A phenylalanine in the C-terminal loop of the target, a SnoaL-like polyketide cyclase, marked one end of a site that ran over a short helix and several strands. The starting design was a three-helix minibinder of 71 residues. All structures and outcomes were computed rather than measured, with each effect obtained by comparing predicted interfaces.

Target: MKTTIKMILSGILALSTTVAFSQGSLNPSKKTNPVVTRLETKNTEFVKKFIDQVINGGKVNLIDKFWNPDMIWRGGSLGEINGIANYKAFAKANIGGAFTDMHLEVKDILAKGDKVMVNFTNSGKNTGEFMGRKATGINAKWNGMGMYRLKDGKITEATFSEDILDLLMQLGIFKL

Starting binder: SKSFDDLSDEEFMKLKYEFYTQKLRDAAKKKGKSEEEFKRYMEEFIQILKDNGVKDEELAAYYEAFEAASS

Modelled complex:
Amino acid sequence: MKTTIKMILSGILALSTTVAFSQGSLNPSKKTNPVVTRLETKNTEFVKKFIDQVINGGKVNLIDKFWNPDMIWRGGSLGEINGIANYKAFAKANIGGAFTDMHLEVKDILAKGDKVMVNFTNSGKNTGEFMGRKATGINAKWNGMGMYRLKDGKITEATFSEDILDLLMQLGIFKL
Amino acid sequence: SKSFDDLSDEEFMKLKYEFYTQKLRDAAKKKGKSEEEFKRYMEEFIQILKDNGVKDEELAAYYEAFEAASS
């Protein structure tokens, strides 16, 4: 049970790292469909561009160029956002105004079919209310993974797994 | 082990809850906390999420992961 959990999460991180290396040079064995491979490359670059321009660059007005209007953003403990207008408001606010100087560092990125998986580190300064607690002024850095789905050249949904427990501990909101 | 293209969104989220629950359990053990104290920490963490609008499905997933970590 515990070994399986650790192996699967380690496998997700290792899969992201391994597949990135394998796609570059070390994956000789299976014949790939050239149309699928071209789509995967295009989707990877599209998600990278979204992260660069909108998430890190603050160009919220470009969200319409990247997302389907009926999009779903599934943040787990950070909530769920339905529809592009709501997502724009969310993106402007930086987690409800809780953080400033936010930056998403891409550690690994992998496309398979219509999916793009991103292994990342988020960082930001806690300058507003978060999880019912006043700002701490603490610079936090926490790991996460996102799974984007694309159709017809636009992102239709994304699901995120971020280490909220670690974040709460860094901010002193949760203590052992 | 499961490949990336076989992993559903639900499975992806479930593994997250199990991993973070085990991470909390390990941290509590390292600090010399009892099993009963671990249970209280887990309940406190989940209550923080609940008080801040986290959906019942996610809270239930944490409770399920807590039970698995207690075995």

At the start, the binder's N-terminal loop and helix 1 lay against the target's strands, helix 2 covered target L165, L168 and F174, and helix 3 reached target S77. All swaps below were in the binder, and each variant was built on and compared with the running best.

## Variant 1: D5F

D5F, in the N-terminal loop, was strongly favored by the calculation. The aspartate had touched only target K112. In a shifted pose, the phenylalanine packed against target L110, A111, K112, K115, M117 and M147, and its backbone hydrogen-bonded to K115. The ring probably suited this patch of nonpolar side chains and lysine stems better than a short acid did. This variant became the running best.

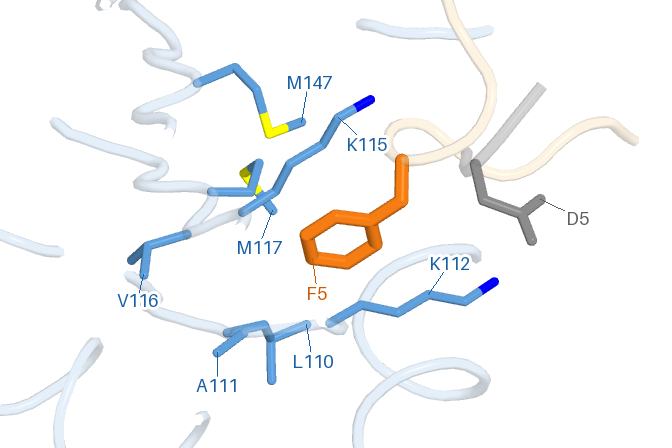
D5F beside target L110, K112, K115, M117 and M147, with the old side chain gray, the new one orange and target residues blue. Here and below, any dashes link polar atoms that lie close in one sampled model; only those that persist from model to model count as bonds in the text.

## Variant 2: F4K

The calculation strongly disfavored F4K, in the same loop. The phenylalanine had rested on target M145, whereas the lysine variant could not be placed reliably. A charge may have been a poor match for these nonpolar surroundings. The swap was dropped.

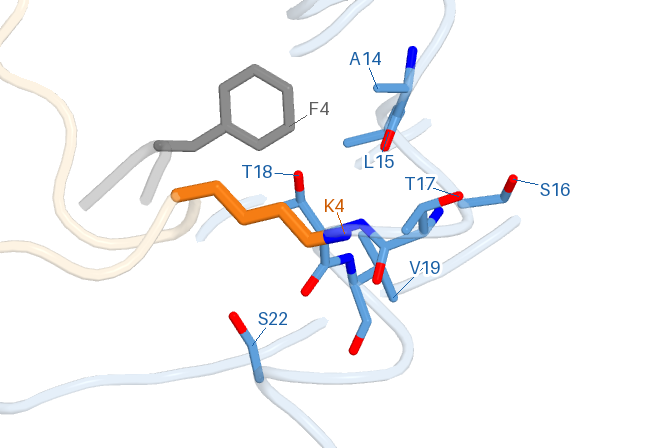
F4K laid onto the earlier design's pose, near target L15, T18 and V19.

## Variant 3: F12H, I48E, L49S

F12H in helix 1, with I48E and L49S in helix 2, was heavily disfavored and was discarded. Binder F12 had covered target M145, G146, M147, T159 and F160, binder I48 had met target I173 and F174, and binder L49 had grazed target S77. No dependable pose emerged. Making two hydrophobic contacts polar was a plausible cause, though no swap was tested alone.

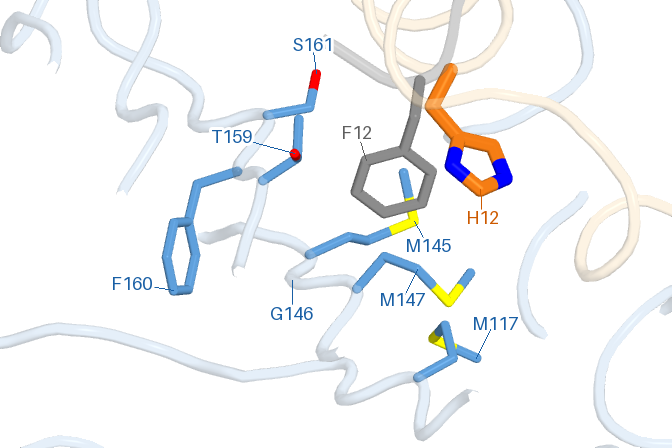
F12H laid onto the earlier design's pose, with target M145, M147, T159 and F160.

## Variant 4: M13H, L24Y, E58Q

The calculation disfavored M13H and L24Y in helix 1 combined with E58Q in helix 3. Binder H13 kept target T159, lost G76 and hydrogen-bonded to the F160 backbone. Binder Y24 gave up target F174 but added M169 and hydrogen bonds to D163 and the D166 backbone. Binder Q58 lost the glutamate's hydrogen bonds to target S77. The pose moved, and the new bonds apparently did not offset the losses. None of the swaps was kept.

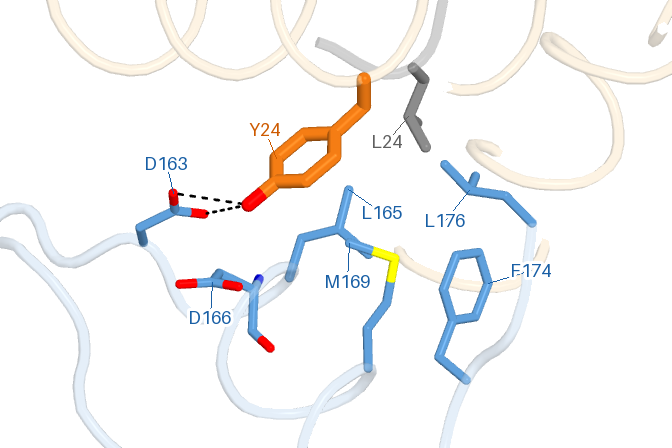
L24Y among target D163, L165, D166, M169, F174 and L176.

## Variant 5: F45L

F45L, in helix 2, left the prediction essentially unchanged. The leucine retained target L165 and F174 but no longer reached L168, suggesting that a smaller hydrophobic side chain sufficed here. The running best kept F45.

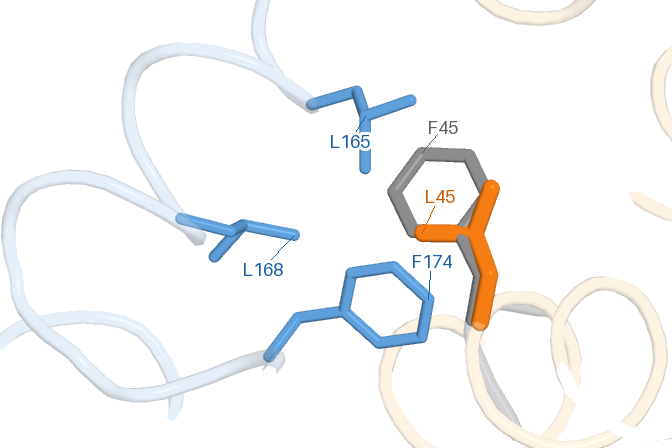
F45L facing target L165, L168 and F174.

## Variant 6: F4L, Y41K

Pairing F4L in the N-terminal loop with Y41K in helix 2 was favored. Binder L4 packed against target L15 and M117 in place of M145, keeping the contact nonpolar. The tyrosine had touched only target L176, while the lysine also lay along F174 and hydrogen-bonded to the K175 backbone. A long stem with a polar tip may have suited that loop, but either swap could have supplied the gain. Both were carried forward.

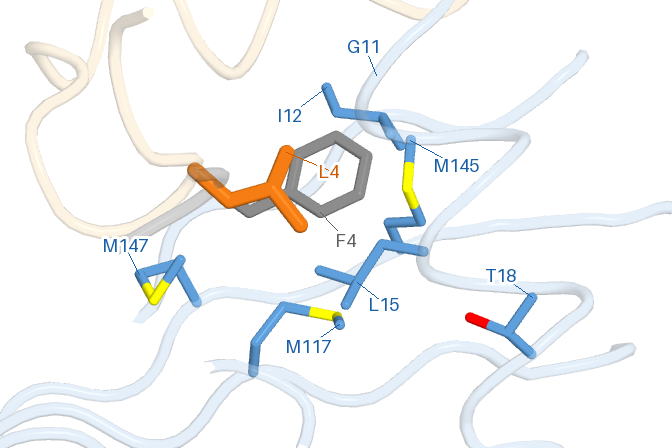
F4L near target L15, M117 and M145.

## Variant 7: K16E

The calculation was indifferent to K16E, in helix 1. The glutamate preserved the lysine's backbone hydrogen bond to target S161 and added bonds to S77 and the E162 backbone. Losses elsewhere, including the bond from binder F12 to target S161, may have cancelled these additions. The running best was unchanged.

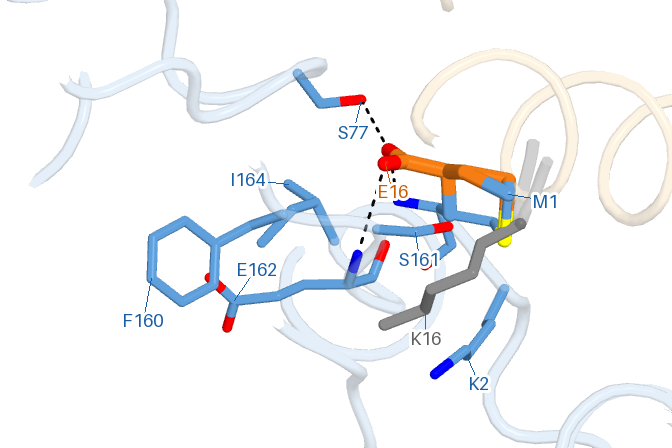
K16E with target S77, S161 and E162.

## Variant 8: K16R, F19M

K16R and F19M, both in helix 1, were together neither favored nor disfavored. The arginine packed against target S161 and E162 and bonded to the S161 backbone, while the methionine abandoned the phenylalanine's contacts with target L9 and L13. Position 16 thus seemed to accept either charge. Neither swap was retained.

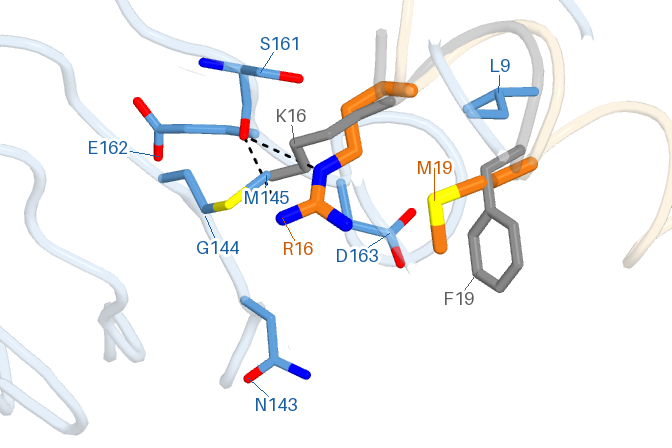
K16R and F19M near target L9, S161 and E162.

## Variant 9: M13W, F45L

No clear change followed M13W in helix 1 with F45L in helix 2. The tryptophan kept target T159, added G76 and replaced the methionine's backbone bond to S161 with a bond to the F160 backbone. Binder L45 again fell short of target L168. There appeared to be room for bulk at position 13 but little reward, and the pair was set aside.

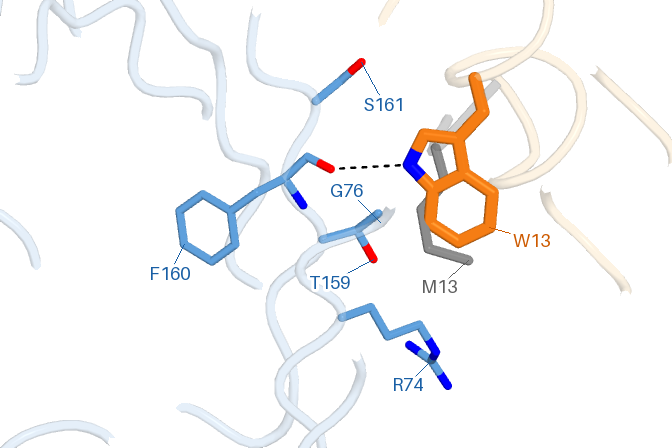
M13W beside target G76, T159 and F160.

## Variant 10: F5E, D9W

F5E in the N-terminal loop with D9W in helix 1 was disfavored. The pose shifted, and binder E5 left the whole patch around target L110 and M117, only brushing L26. Binder W9 reached target M117, M145 and M147 but forfeited the aspartate's salt bridge to R74 and hydrogen bond to T159. The result was consistent with the earlier preference for a ring over an acid at position 5, although D9W may have contributed. Both swaps were dropped.

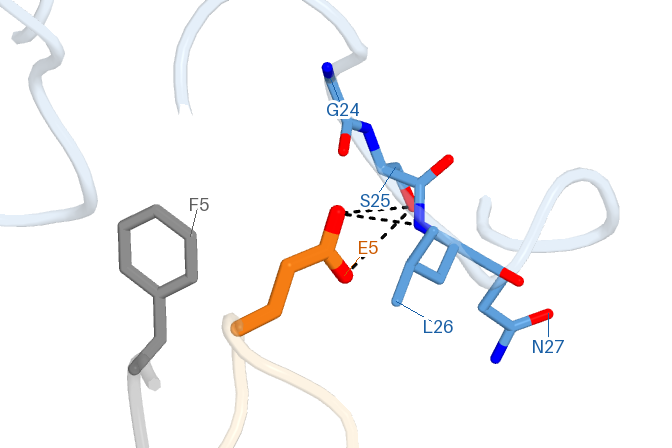
F5E near target S25, L26 and N27, with the old binder laid onto the new pose.

## Variant 11: K16E, Y17F, L49T

The calculation favored K16E and Y17F in helix 1 together with L49T in helix 2. Binder E16 hydrogen-bonded to both the side chain and backbone of target S77, and binder T49 packed against that serine, which the leucine had only skimmed. Binder F17 lost the tyrosine's faint contact with it. The pose shifted, bringing binder Y20 onto target N143.

Since K16E alone had been neutral, the gain presumably required at least one of the other swaps, perhaps through a closer polar fit around target S77. All three entered the running best.

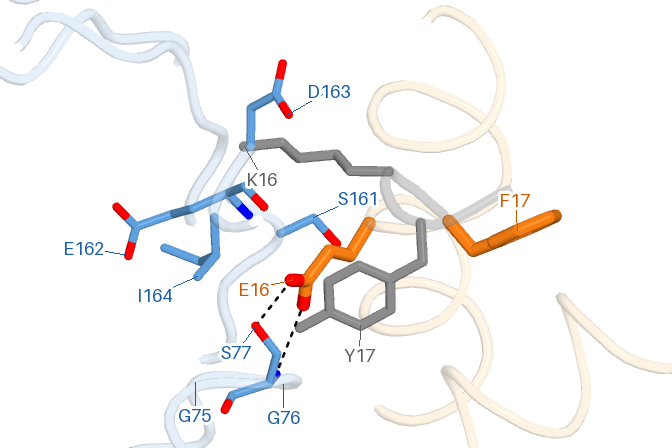
K16E and Y17F near target G76, S77, S161 and E162.

## Variant 12: D9P, A27L

D9P and A27L, both in helix 1, were disfavored as a pair and not kept. The proline still touched target R74 but could form neither the salt bridge nor the hydrogen bond to target T159. The leucine reached target M169 and L176, where the alanine had made no lasting contact. The lost polar bonds may have outweighed this packing, though the pose also moved.

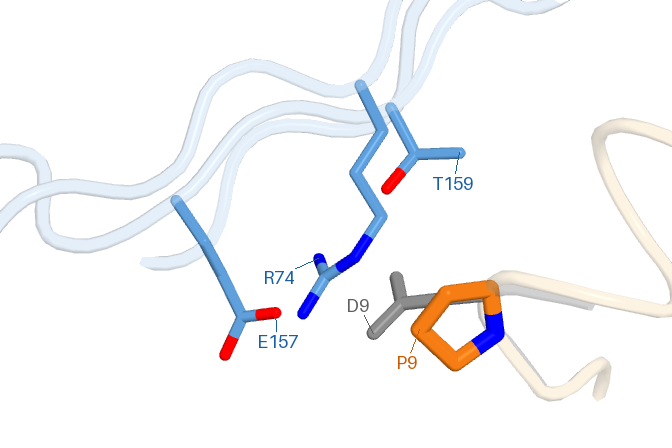
D9P with target R74, E157 and T159.

## Variant 13: F19H, K33Y

F19H in helix 1 with K33Y in the following loop made no appreciable difference. Both original residues had only grazed the target. Binder H19 touched target L9 and hydrogen-bonded to D163, and binder Y33 packed against target L176 and bonded to its backbone. These added contacts brought no net benefit, so the running best stood.

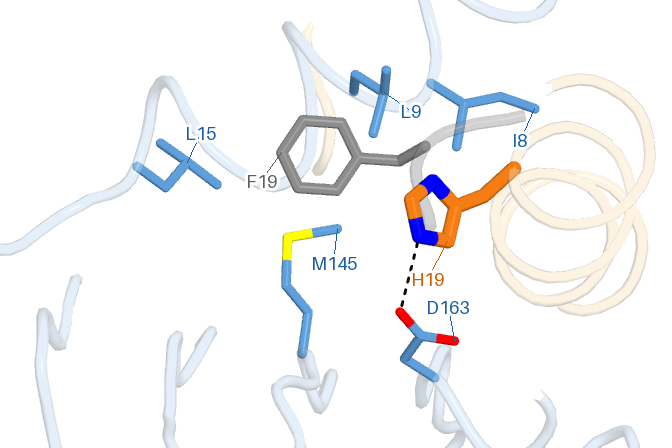
F19H near target L9, M145 and D163.

## Variant 14: T49N, V54Q

The calculation strongly disfavored T49N in helix 2 with V54Q in the next loop, and both were dropped. Binder N49 stayed on target S77 and added a hydrogen bond. Binder Q54 bonded to the target G76 backbone but lost the valine's packing against L78 and G79. That nonpolar contact may have mattered, although the contacts did not fully explain so large a decline.

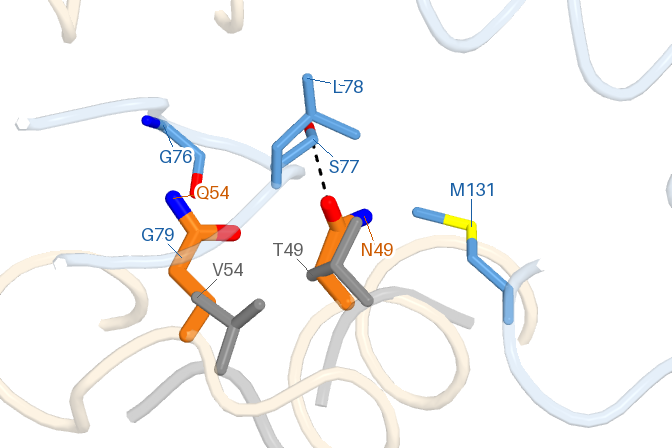
V54Q and T49N along target G76, S77, L78 and G79.

## Variant 15: E58H

E58H, in helix 3, was disfavored and not adopted. The glutamate had packed against target G79 and E80, whereas the histidine only brushed E80. Removing an acid from beside another acid might have been expected to help, so the glutamate's reach or shape probably counted for more than charge repulsion.

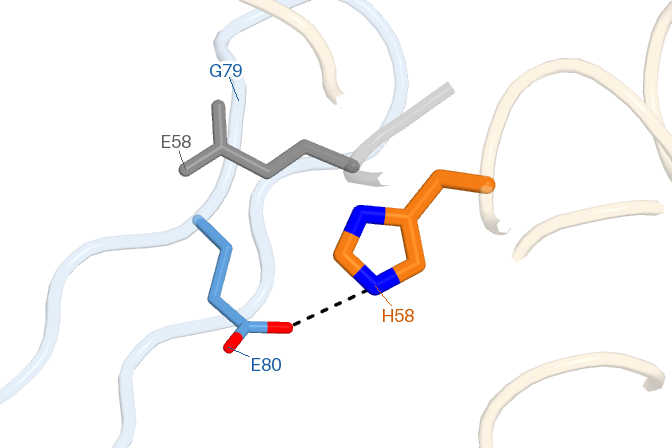
E58H beside target G79 and E80.

## Variant 16: V54A

The calculation disfavored V54A, in the loop before helix 3. The alanine lost target L78 and made only glancing contact with G76, S77 and G79 as the pose shifted. Together with the glutamine variant, this suggested a need for a nonpolar side chain large enough to reach target L78. V54 was retained.

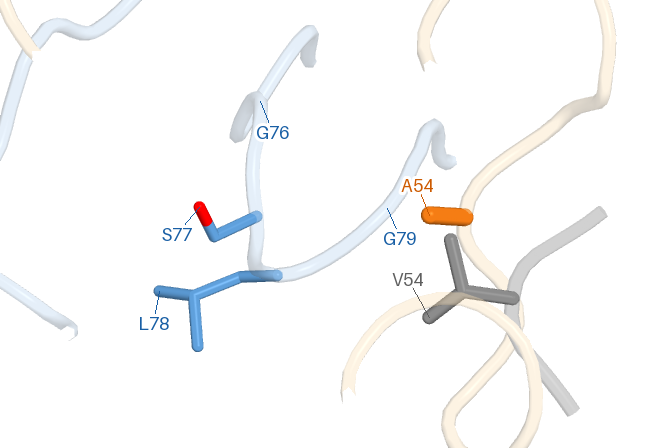
V54A with target G76, S77, L78 and G79.

## Variant 17: Y20N, V54A, K55T

Y20N in helix 1, with V54A and K55T in the loop before helix 3, was disfavored. The tyrosine had spanned target N143 to M145 and S161 to D163, bonding to the G144 backbone. In the shifted pose, the asparagine touched only target L165. Binder A54 again lost target L78, and binder T55 grazed target E80, which the lysine had not steadily touched. Because V54A was disfavored alone, the cost of Y20N remained uncertain. No swap was kept.

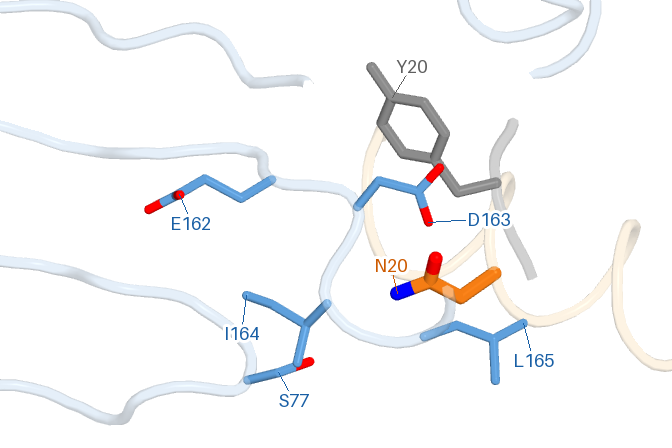
Y20N near target E162, D163 and L165, with the old binder laid onto the new pose.

## Variant 18: E58N

E58N, in helix 3, was disfavored by the calculation. The shorter asparagine lost target G79 and E80 and found no stable substitute, while binder E16 lost its packing against target S77 and S161. As with histidine, lost reach was a plausible explanation. E58 stayed.

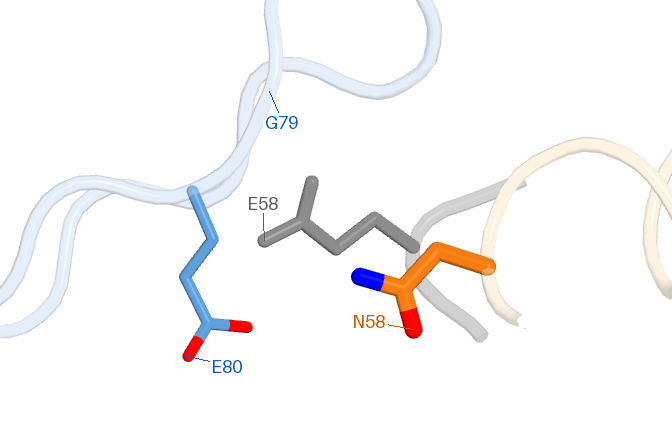
E58N near target G79 and E80.

## What the target wanted from a binder

The best design overall was variant 11, carrying F4L, D5F, K16E, Y17F, Y41K and L49T. Its predicted interface was confident and strongly favored over that of the start.

Final binder: SKSLFDLSDEEFMKLEFEFYTQKLRDAAKKKGKSEEEFKRKMEEFIQITKDNGVKDEELAAYYEAFEAASS

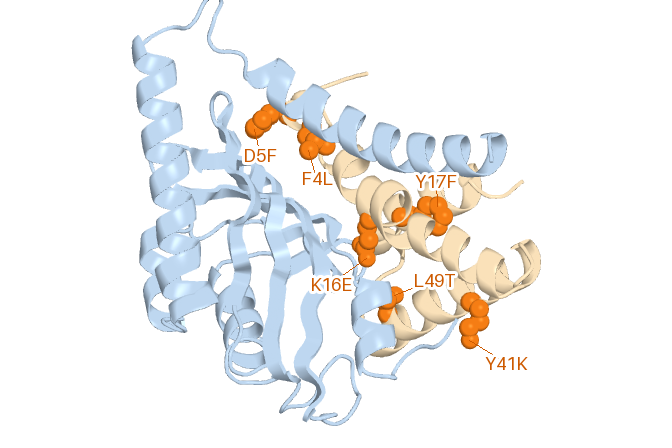
The final complex, with the target pale blue, the binder pale orange and side chains differing from the start as orange spheres.

On the target's strands, the predictions most clearly favored phenylalanine at binder position 5, against target L110, M117 and M147, with a nonpolar neighbor at position 4. Binder F12 and Y20 covered the surface around target M145 and S161, and binder D9 paired with target R74. Variants replacing these three were disfavored, though always alongside other swaps.

At the other end, binder L24, F45 and I48 supplied hydrophobic packing against target L165, F174 and L176, with leucine also tolerated at 45 and binder K41 bonding to the target loop's backbone. Around target S77 to E80, the predictions favored valine at binder position 54, glutamate at 58 and the combination of E16, F17 and T49.

The changes to avoid, according to the predictions, were lysine at binder position 4, an acid at 5, and shorter or differently shaped side chains at 54 and 58. Extra hydrogen bonds were not reliably rewarded, particularly when they came at the expense of existing packing.